# Shaping a nanobody against a Pseudomonas Rap1a domain

The site on this target, a Rap1a immunity protein domain-containing protein from Pseudomonas, posed a problem of mixed chemistry. Its helices displayed phenylalanine, leucine and methionine beside an arginine, while adjoining loops carried polar and acidic groups. A binder had to cover nonpolar surface without leaving buried polar atoms short of partners.

Target sequence: MKAWVGAVALMGMLGSGAAMAAGWDGNTLLGECQSAIRLLDNVRKPSDSDYDSGMCLGQVAGVRYMMSDSGDYSACFPEGGISNTQAARIVVKYLKDNPAILHNEGRFLILLAFHNAYPCK

Starting nanobody: QVQLQESGGGLVQPGGSLRLSCAASGFTLSDYTMSWVRQAPGEGREWVSTILSDDGSTYYADSVKGRFTIARDNVKNTLYLLMDSLKSDDTAVYYCARWGEFGPLFDYWGQGTQVTVSS

Predicted complex (target, then binder):
Amino acid sequence: MKAWVGAVALMGMLGSGAAMAAGWDGNTLLGECQSAIRLLDNVRKPSDSDYDSGMCLGQVAGVRYMMSDSGDYSACFPEGGISNTQAARIVVKYLKDNPAILHNEGRFLILLAFHNAYPCK
Amino acid sequence: QVQLQESGGGLVQPGGSLRLSCAASGFTLSDYTMSWVRQAPGEGREWVSTILSDDGSTYYADSVKGRFTIARDNVKNTLYLLMDSLKSDDTAVYYCARWGEFGPLFDYWGQGTQVTVSS
Repeated sequence: MKAWVGAVALMGMLGSGAAMAAGWDGNTLLGECQSAIRLLDNVRKPSDSDYDSGMCLGQVAGVRYMMSDSGDYSACFPEGGISNTQAARIVVKYLKDNPAILHNEGRFLILLAFHNAYPCK
Repeated sequence: QVQLQESGGGLVQPGGSLRLSCAASGFTLSDYTMSWVRQAPGEGREWVSTILSDDGSTYYADSVKGRFTIARDNVKNTLYLLMDSLKSDDTAVYYCARWGEFGPLFDYWGQGTQVTVSS
């Protein structure tokens, strides 16, 4: 337990962390946001995880904040903003409608989703 | 140290062309998604164009689509924005920006280069 457990846990975590940073794309984002929507709709599957839902909601909120807090940056959100559920649904629809680009970086796809949904003149 | 240095701005007449450059140092340009962002006087920042790290796919804001071209030269480690059919509405300071892995969407910015489109 002592030396062995510590070494095994650290090596596993380090390997997983590196792979996630390099490969977080629209395919991963889509699965995570579908899990988040099921959580918000109170219809979770056994395979859904709080980590996946949190990744979706956190990344979507971060991109949304940057796009709205910087003025009319790349999207013109409704006055008063939009709910987390609505934001996640917009992202999921865009990803489903655009399967050819799902290999691209997830946060850029979130930006495209909001740019498309809320164009500024 | 990560640094981005824009150049190539200047005064140009409507309908003219410019090529902006962004020399990157401290990192390999092709490993990161890169964007051009512009800011006109008294306005917020506007996303202009993005080139993806993976396959080099390019994307443009509707306001510049068909007129601007983003490109990179991996040998020179330099990002470009080729601007054609310039209009007065394109007058702005142009920044190149690197997409961050954590925290803010863009983690490094250049100091900017001024583009002025006027008669």

All structures and binding outcomes were computational estimates, and none was measured. Each candidate was derived from and compared with the best design so far, called the template. Residues are numbered sequentially along each chain, without an antibody numbering scheme. All changes lay in the binder's recognition loops, CDR1 to CDR3, and target residues are identified as such.

## Thr50 to Tyr, Trp99 to Phe and Glu101 to Tyr

In CDR2, Thr50 touched target Phe108. In CDR3, Trp99 lay against target Arg107, Phe108 and Leu111, while Glu101 grazed that arginine. Changing them to Tyr, Phe and Tyr, respectively, was predicted to strengthen binding, and this candidate became the template.

In a shifted pose, Tyr50 spanned target Phe108, Leu111, Leu112 and His115, hydrogen-bonding to the last. Phe99 retained target Arg107 and Phe108, while Tyr101 met target Gly17 and Glu105 and bonded through its backbone to the arginine. Broader coverage may have helped, though no single change could be credited.

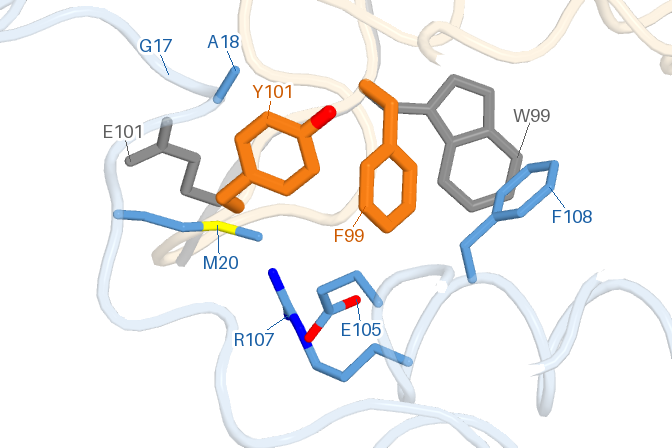
Trp99 to Phe and Glu101 to Tyr, with the old binder laid onto the new pose, old side chains gray, new ones orange and target residues, including Arg107 and Phe108, blue. Throughout, dashed lines are the polar contacts of just the one model drawn; the text counts only contacts that most of the models share.

## Tyr32 to Asn, Thr33 to Phe and Tyr59 to Ile

Asn replaced Tyr32, a CDR1 residue without a steady partner; Phe replaced Thr33, which touched target Phe108; and Ile replaced CDR2 Tyr59, which touched target Leu112. The candidate ranked about level, so the template stayed.

The pose moved, with Phe33 adding target Asn104 and Ile59 keeping target Leu112, but Leu105 left target Arg107. Gains and losses may have cancelled.

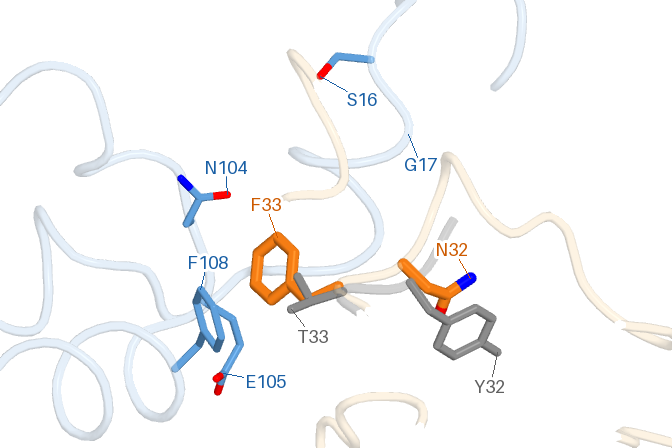
Thr33 to Phe and Tyr32 to Asn, with target Asn104, Glu105 and Phe108.

## Leu52 to Gln

Leu52 in CDR2 rested on target Phe108. With Gln in its place, the candidate came out ahead in the prediction and was carried forward.

Gln52 preserved that contact and hydrogen-bonded to target Asn104, while Asp55 gained a bond to target His103. Glutamine probably suited this boundary because its methylene groups can cover a ring while its amide engages a polar loop.

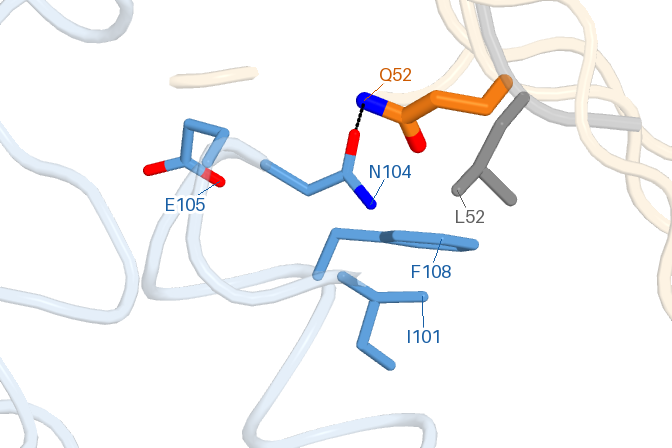
Leu52 to Gln beside target Asn104 and Phe108.

## Tyr32 to Pro, Tyr101 to Phe and Leu105 to His

Tyr32 and Tyr101 now both touched target Ala18, and Tyr101 also engaged target Glu105 and Arg107. Leu105 in CDR3 sat against target Val63, Met66 and Tyr73. Introducing Pro, Phe and His at these positions was expected to hurt badly, and the template was kept.

No reliable pose emerged. A polar histidine may have suited the nonpolar patch poorly, or proline may have distorted CDR1.

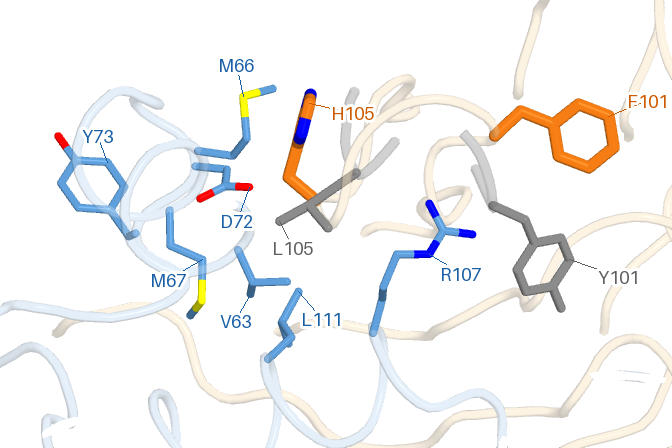
Leu105 to His and Tyr101 to Phe, with target Val63, Met66, Tyr73 and Arg107.

## Thr33 to His and Asp54 to Pro

Thr33, which contacted target Phe108, became His, and Asp54, which had no steady contact in CDR2, became Pro. The pair ranked better and defined the next template.

His33 lay against target Glu105, and the binder resettled with framework Trp47 on target Phe108, Leu111 and Leu112, giving up a salt bridge between Arg45 and target Asp72. Pro54 made no lasting contact. Either histidine's polar ring or a stiffer CDR2 could have favored this arrangement.

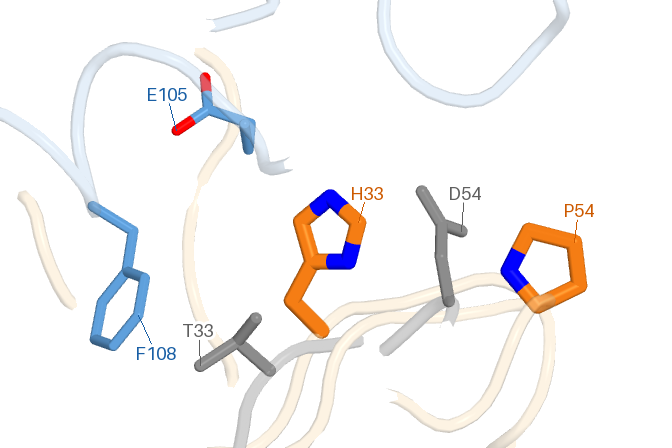
Thr33 to His and Asp54 to Pro, with target Glu105 and Phe108.

## Phe99 to Trp

Phe99 touched target Glu105, Arg107 and Phe108. Restoring Trp left the prediction essentially unchanged and was not adopted.

The larger ring exchanged target Glu105 for Leu111 while keeping the other two partners. Either aromatic side chain apparently sufficed to cover them.

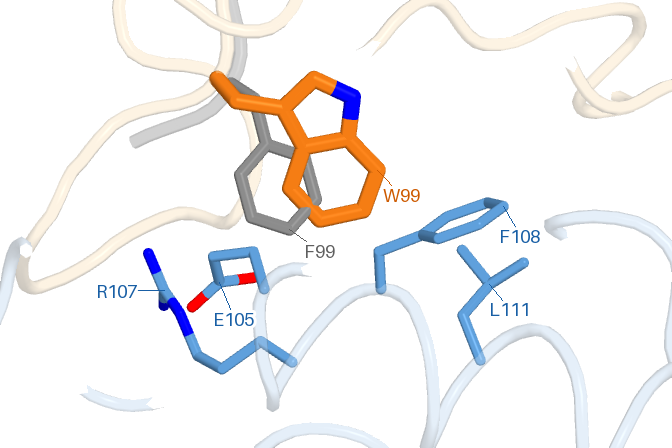
Phe99 to Trp among target Glu105, Arg107, Phe108 and Leu111.

## His33 to Thr, Tyr50 to Thr and Gly103 to Pro

His33, on target Glu105, and Tyr50, on target Phe108, both reverted to Thr. Pro replaced Gly103, whose CDR3 backbone hydrogen-bonded to target Arg107. This candidate fell far behind in the prediction and was dropped.

Both threonines touched target Phe108 in an altered pose, Pro103 had no stable partner, and Trp47 left target Leu111 and Leu112. Smaller side chains and proline's restricted backbone were both plausible causes.

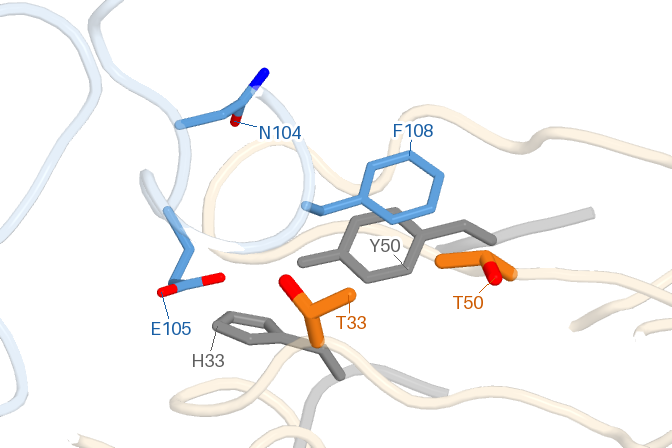
Tyr50 to Thr and His33 to Thr near target Asn104, Glu105 and Phe108.

## Gln52 to Phe and Leu105 to Asp

Gln52 hydrogen-bonded to the backbone of target His103 and Glu105, and Leu105 covered target Val63, Met66 and Arg107. Substituting Phe and Asp was predicted to weaken binding greatly, so neither was retained.

As the pose shifted, Phe52 met target Asn104, Phe108 and Leu112 but could not replace the hydrogen bonds. Asp105 only brushed target Met66 and Tyr73. Each change reversed the local polarity, and either could have been costly.

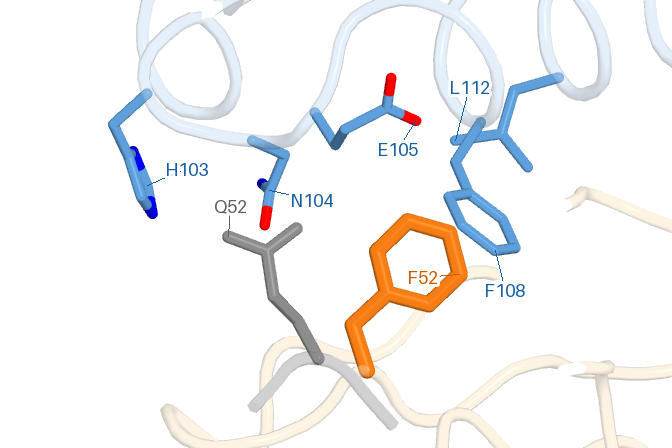
Gln52 to Phe with target His103, Asn104, Glu105 and Phe108.

## Tyr50 to Thr and Tyr101 to Glu

Tyr50 leaned on target Phe108, and the Tyr101 backbone bonded to target Arg107. Returned to Thr and Glu, they gave a candidate that ranked far worse and was set aside.

Thr50 still reached its partner, but Glu101 scarcely met the arginine, and Gln52 lost its bond to target His103. The damage seemed to spread beyond the changed positions.

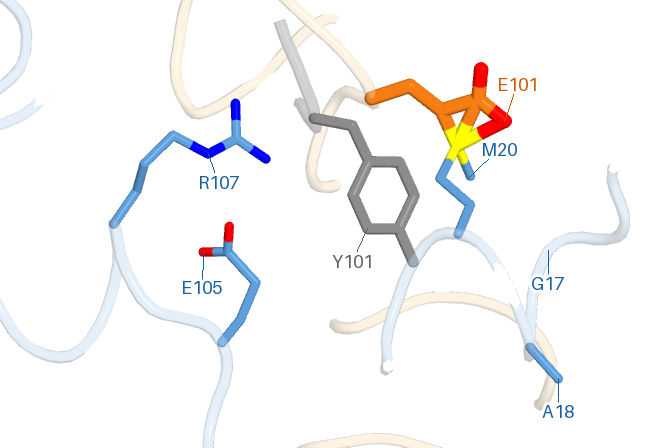
Tyr101 to Glu near target Glu105 and Arg107.

## Tyr50 to Arg and Tyr59 to Phe

Both tyrosines touched target Phe108, and Tyr59 also contacted target Ile101 and hydrogen-bonded to target Asn104. Placing Arg at 50 and Phe at 59 was expected to hurt severely, and the template stood.

The binder could not be placed with confidence. A charge beside nonpolar surface and the loss of the Tyr59 hydroxyl were possible explanations.

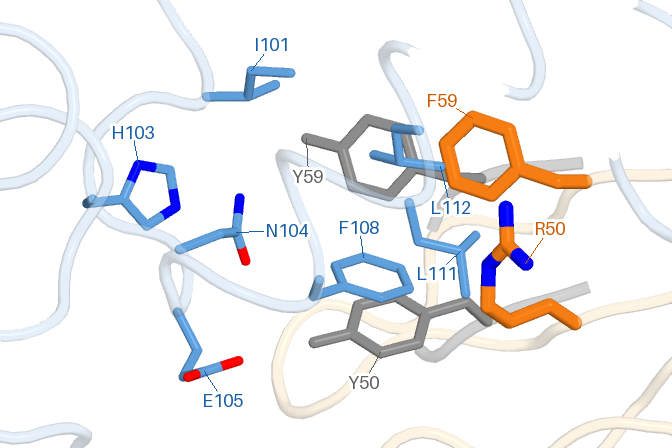
Tyr59 to Phe and Tyr50 to Arg, with target Ile101, Asn104 and Phe108.

## Tyr101 to Glu

Tyr101, linked through its backbone to target Arg107, was next changed to Glu alone. The ranking hardly moved, and Tyr remained in the template.

Glu101 made the same backbone bond, suggesting that this side chain mattered little. That implicated position 50 in the earlier double reversion.

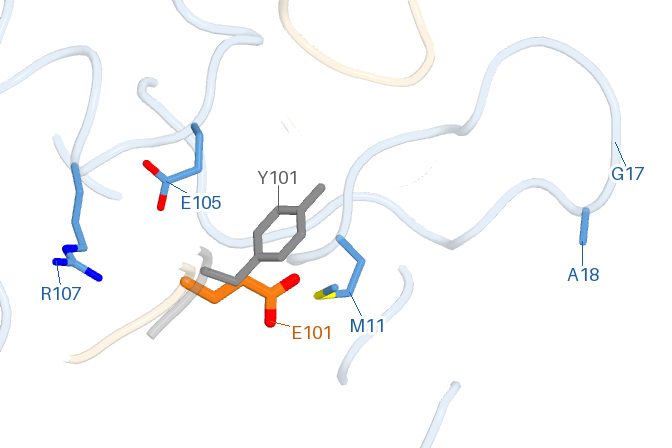
Tyr101 to Glu with target Ala18, Glu105 and Arg107.

## Tyr50 to Thr

Tyr50, resting on target Phe108, was likewise changed to Thr alone. The candidate came out far behind in the prediction, so Tyr was kept.

Thr50 touched the same ring, yet the pose shifted, Gln52 lost its bond to target Glu105, and Phe99 parted from target Arg107. Tyrosine's broad ring probably held the binder in an orientation that let these other contacts form.

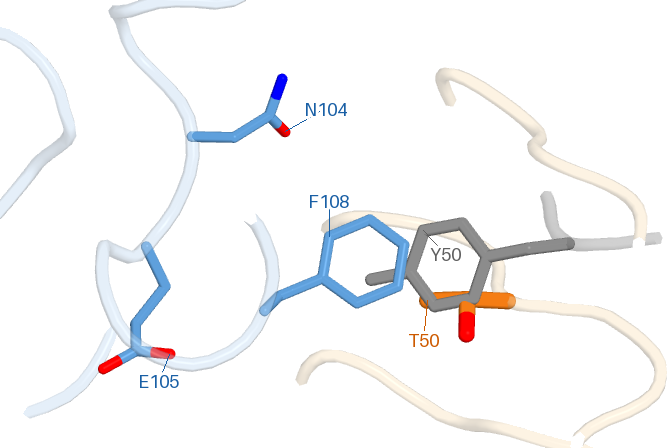
Tyr50 to Thr with target Asn104, Glu105 and Phe108.

## Tyr50 to Leu, Tyr101 to Ile and Pro104 to Ala

Leu replaced Tyr50 at target Phe108, Ile replaced Tyr101 at target Arg107, and Ala replaced CDR3 Pro104, which skimmed target Met66 and Arg107. The combination ranked much worse and was discarded.

There was no dependable pose to interpret. Leucine may have been a poor substitute for an aromatic ring, although the CDR3 changes confounded that inference.

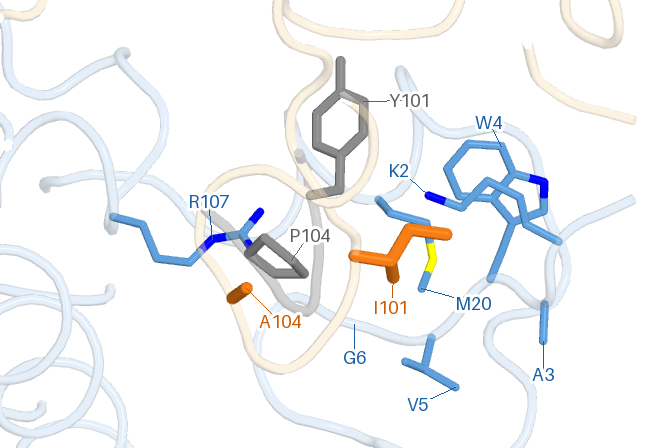
Tyr101 to Ile and Pro104 to Ala, with target Trp4, Met20 and Arg107.

## Tyr50 to Ser, Phe99 to Trp and Phe102 to Tyr

Tyr50 and Phe99 shared target Phe108, with Phe99 also on target Glu105 and Arg107, while CDR3 Phe102 touched target Met13. Changing them to Ser, Trp and Tyr was predicted to weaken binding sharply, leaving the template in place.

Ser50 and Trp99 still met target Phe108, but Tyr102 found no steady partner, and Gln52 and Gly103 lost their hydrogen bonds. Because Trp99 alone had been tolerated, shrinking position 50 was the likeliest cause.

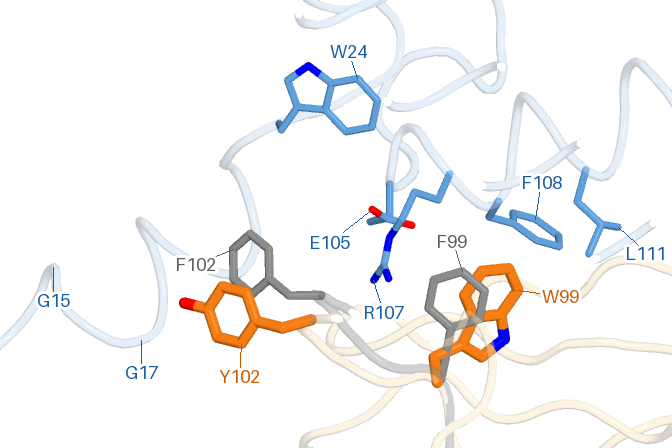
Phe99 to Trp and Phe102 to Tyr, with target Arg107, Phe108 and Leu111.

## Gln52 to Leu, Tyr101 to Glu and Gly103 to Arg

Gln52 bonded to the target backbone at His103 and Glu105, while the backbones of Tyr101 and Gly103 held target Arg107. With Leu, Glu and Arg substituted, the candidate ranked far worse and went no further.

In the rearranged complex, Leu52 touched only target Phe108, Glu101 kept its bond, and Arg103 made no consistent contact. Losing the amide, glycine's flexibility or both probably explained the result.

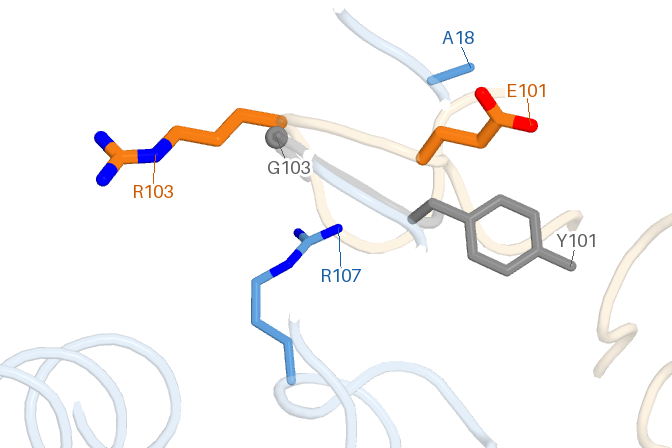
Tyr101 to Glu and Gly103 to Arg near target Ala18 and Arg107, with the old binder laid onto the new pose.

## Tyr32 to Arg

Tyr32 had no steady target contact in this template. Changing it to Arg was expected to help, and the change was carried forward.

Arg32 had no steady partner either. Elsewhere, Leu105 gained target Tyr73 and Phe102 lost target Met13, but the contacts did not clearly explain the improvement.

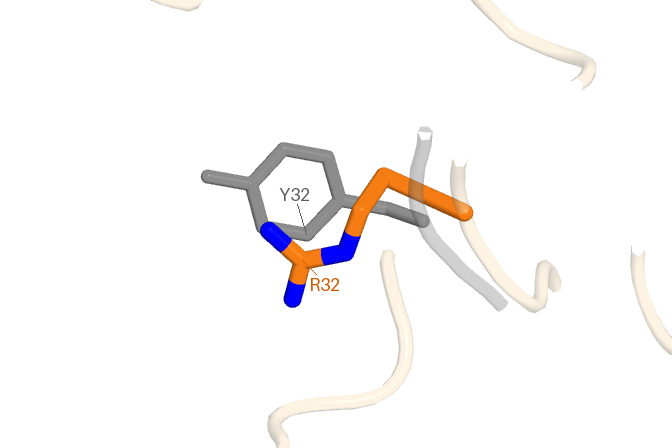
Tyr32 to Arg, with no target residue near enough to draw.

## Tyr59 to Leu and Leu105 to Gly

Tyr59 lay on target Ile101, Asn104 and Phe108, hydrogen-bonding to the asparagine, and Leu105 covered target Val63, Met66, Tyr73 and Arg107. Their replacement by Leu and Gly put the candidate far behind in the prediction, and it was not kept.

Leu59 retained the packing without the bond, while Gly105 merely grazed target Met66. Pro104 moved onto target Val63 and Met66 but apparently could not compensate.

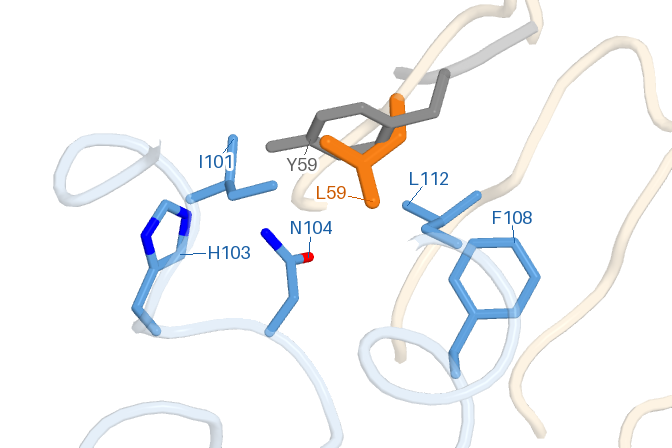
Tyr59 to Leu among target Ile101, Asn104 and Phe108.

## Tyr50 to Val, Ser57 to Gln and Leu105 to Asp

Val replaced Tyr50 at target Phe108, Gln replaced CDR2 Ser57, which hydrogen-bonded to target His103, and Asp replaced Leu105 on the patch around target Met66. The candidate ranked far worse, and the template was unchanged.

No trustworthy pose was obtained. Removing the ring and placing a carboxylate on nonpolar surface were likely liabilities, while the effect of Gln57 remained unresolved.

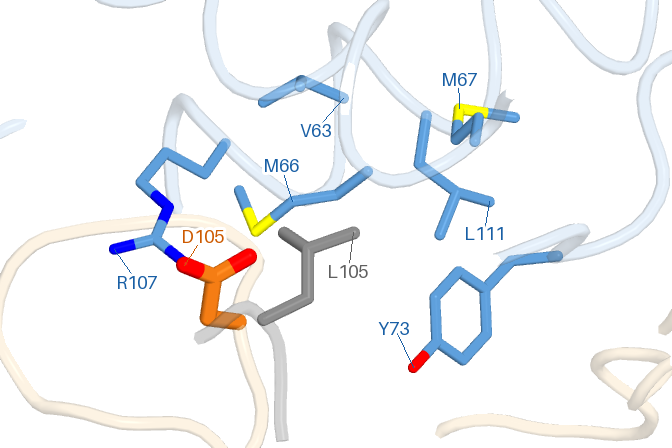
Leu105 to Asp near target Val63, Met66 and Tyr73, with the variant laid onto the earlier design's pose.

## Phe102 to Asp

Phe102, now touching target Ala21, was changed to Asp. Predicted binding stayed about the same, and Phe was retained.

Asp102 made only glancing contact with target Arg107. Tolerance of such different chemistry suggested a peripheral position.

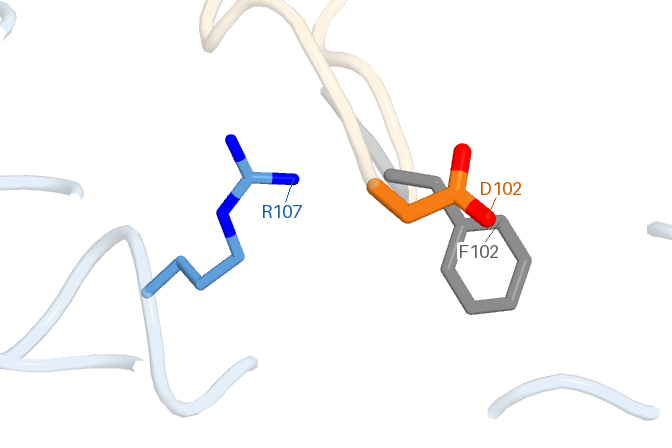
Phe102 to Asp beside target Arg107, with the old binder laid onto the new pose.

## The resulting design and what the predictions favored

The best design was the template established by Tyr32 to Arg, which also carried His33, Tyr50, Gln52, Pro54, Phe99 and Tyr101. It ranked far better than the starting nanobody, and its interface was predicted with confidence.

Final sequence: QVQLQESGGGLVQPGGSLRLSCAASGFTLSDRHMSWVRQAPGEGREWVSYIQSPDGSTYYADSVKGRFTIARDNVKNTLYLLMDSLKSDDTAVYYCARFGYFGPLFDYWGQGTQVTVSS

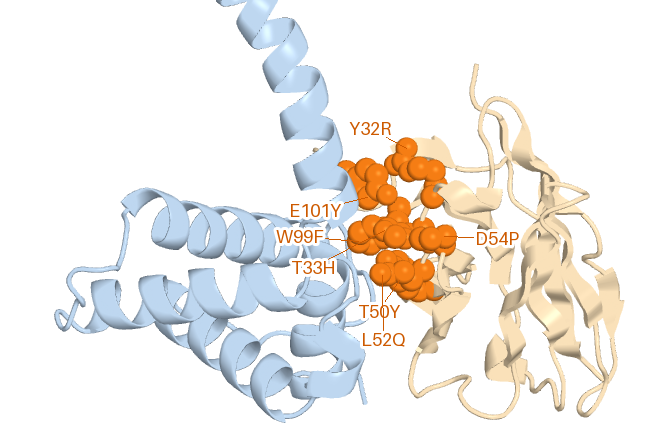
The whole final complex, with the target pale blue, the binder pale orange and side chains that differ from the start as orange spheres.

The predictions favored an aromatic cluster around target Phe108, formed by binder Trp47, Tyr50, Tyr59 and either Phe or Trp at 99. Tyr50 had the clearest support, since its reversion alone was very costly. Beside this cluster, they favored hydrogen-bonding partners for the target loop from His103 to Glu105, notably Gln52, accompanied by Asp55, Ser57 and the Tyr59 hydroxyl.

In CDR3, the favored arrangement placed nonpolar Leu105 on target Val63, Met66 and Tyr73 and offered the backbone of Gly103 and Pro104 to target Arg107, although these positions were changed only in combinations. Side chains at 101 and 102 were more permissive. His33 and Pro54 were supported as a pair, and Arg32 was favored for no evident structural reason.

The predictions argued against shrinking Tyr50 or making position 52 nonpolar. With less certainty about individual causes, they also disfavored a charge at 50, proline or arginine in place of Gly103, and a polar, charged or absent side chain at 105.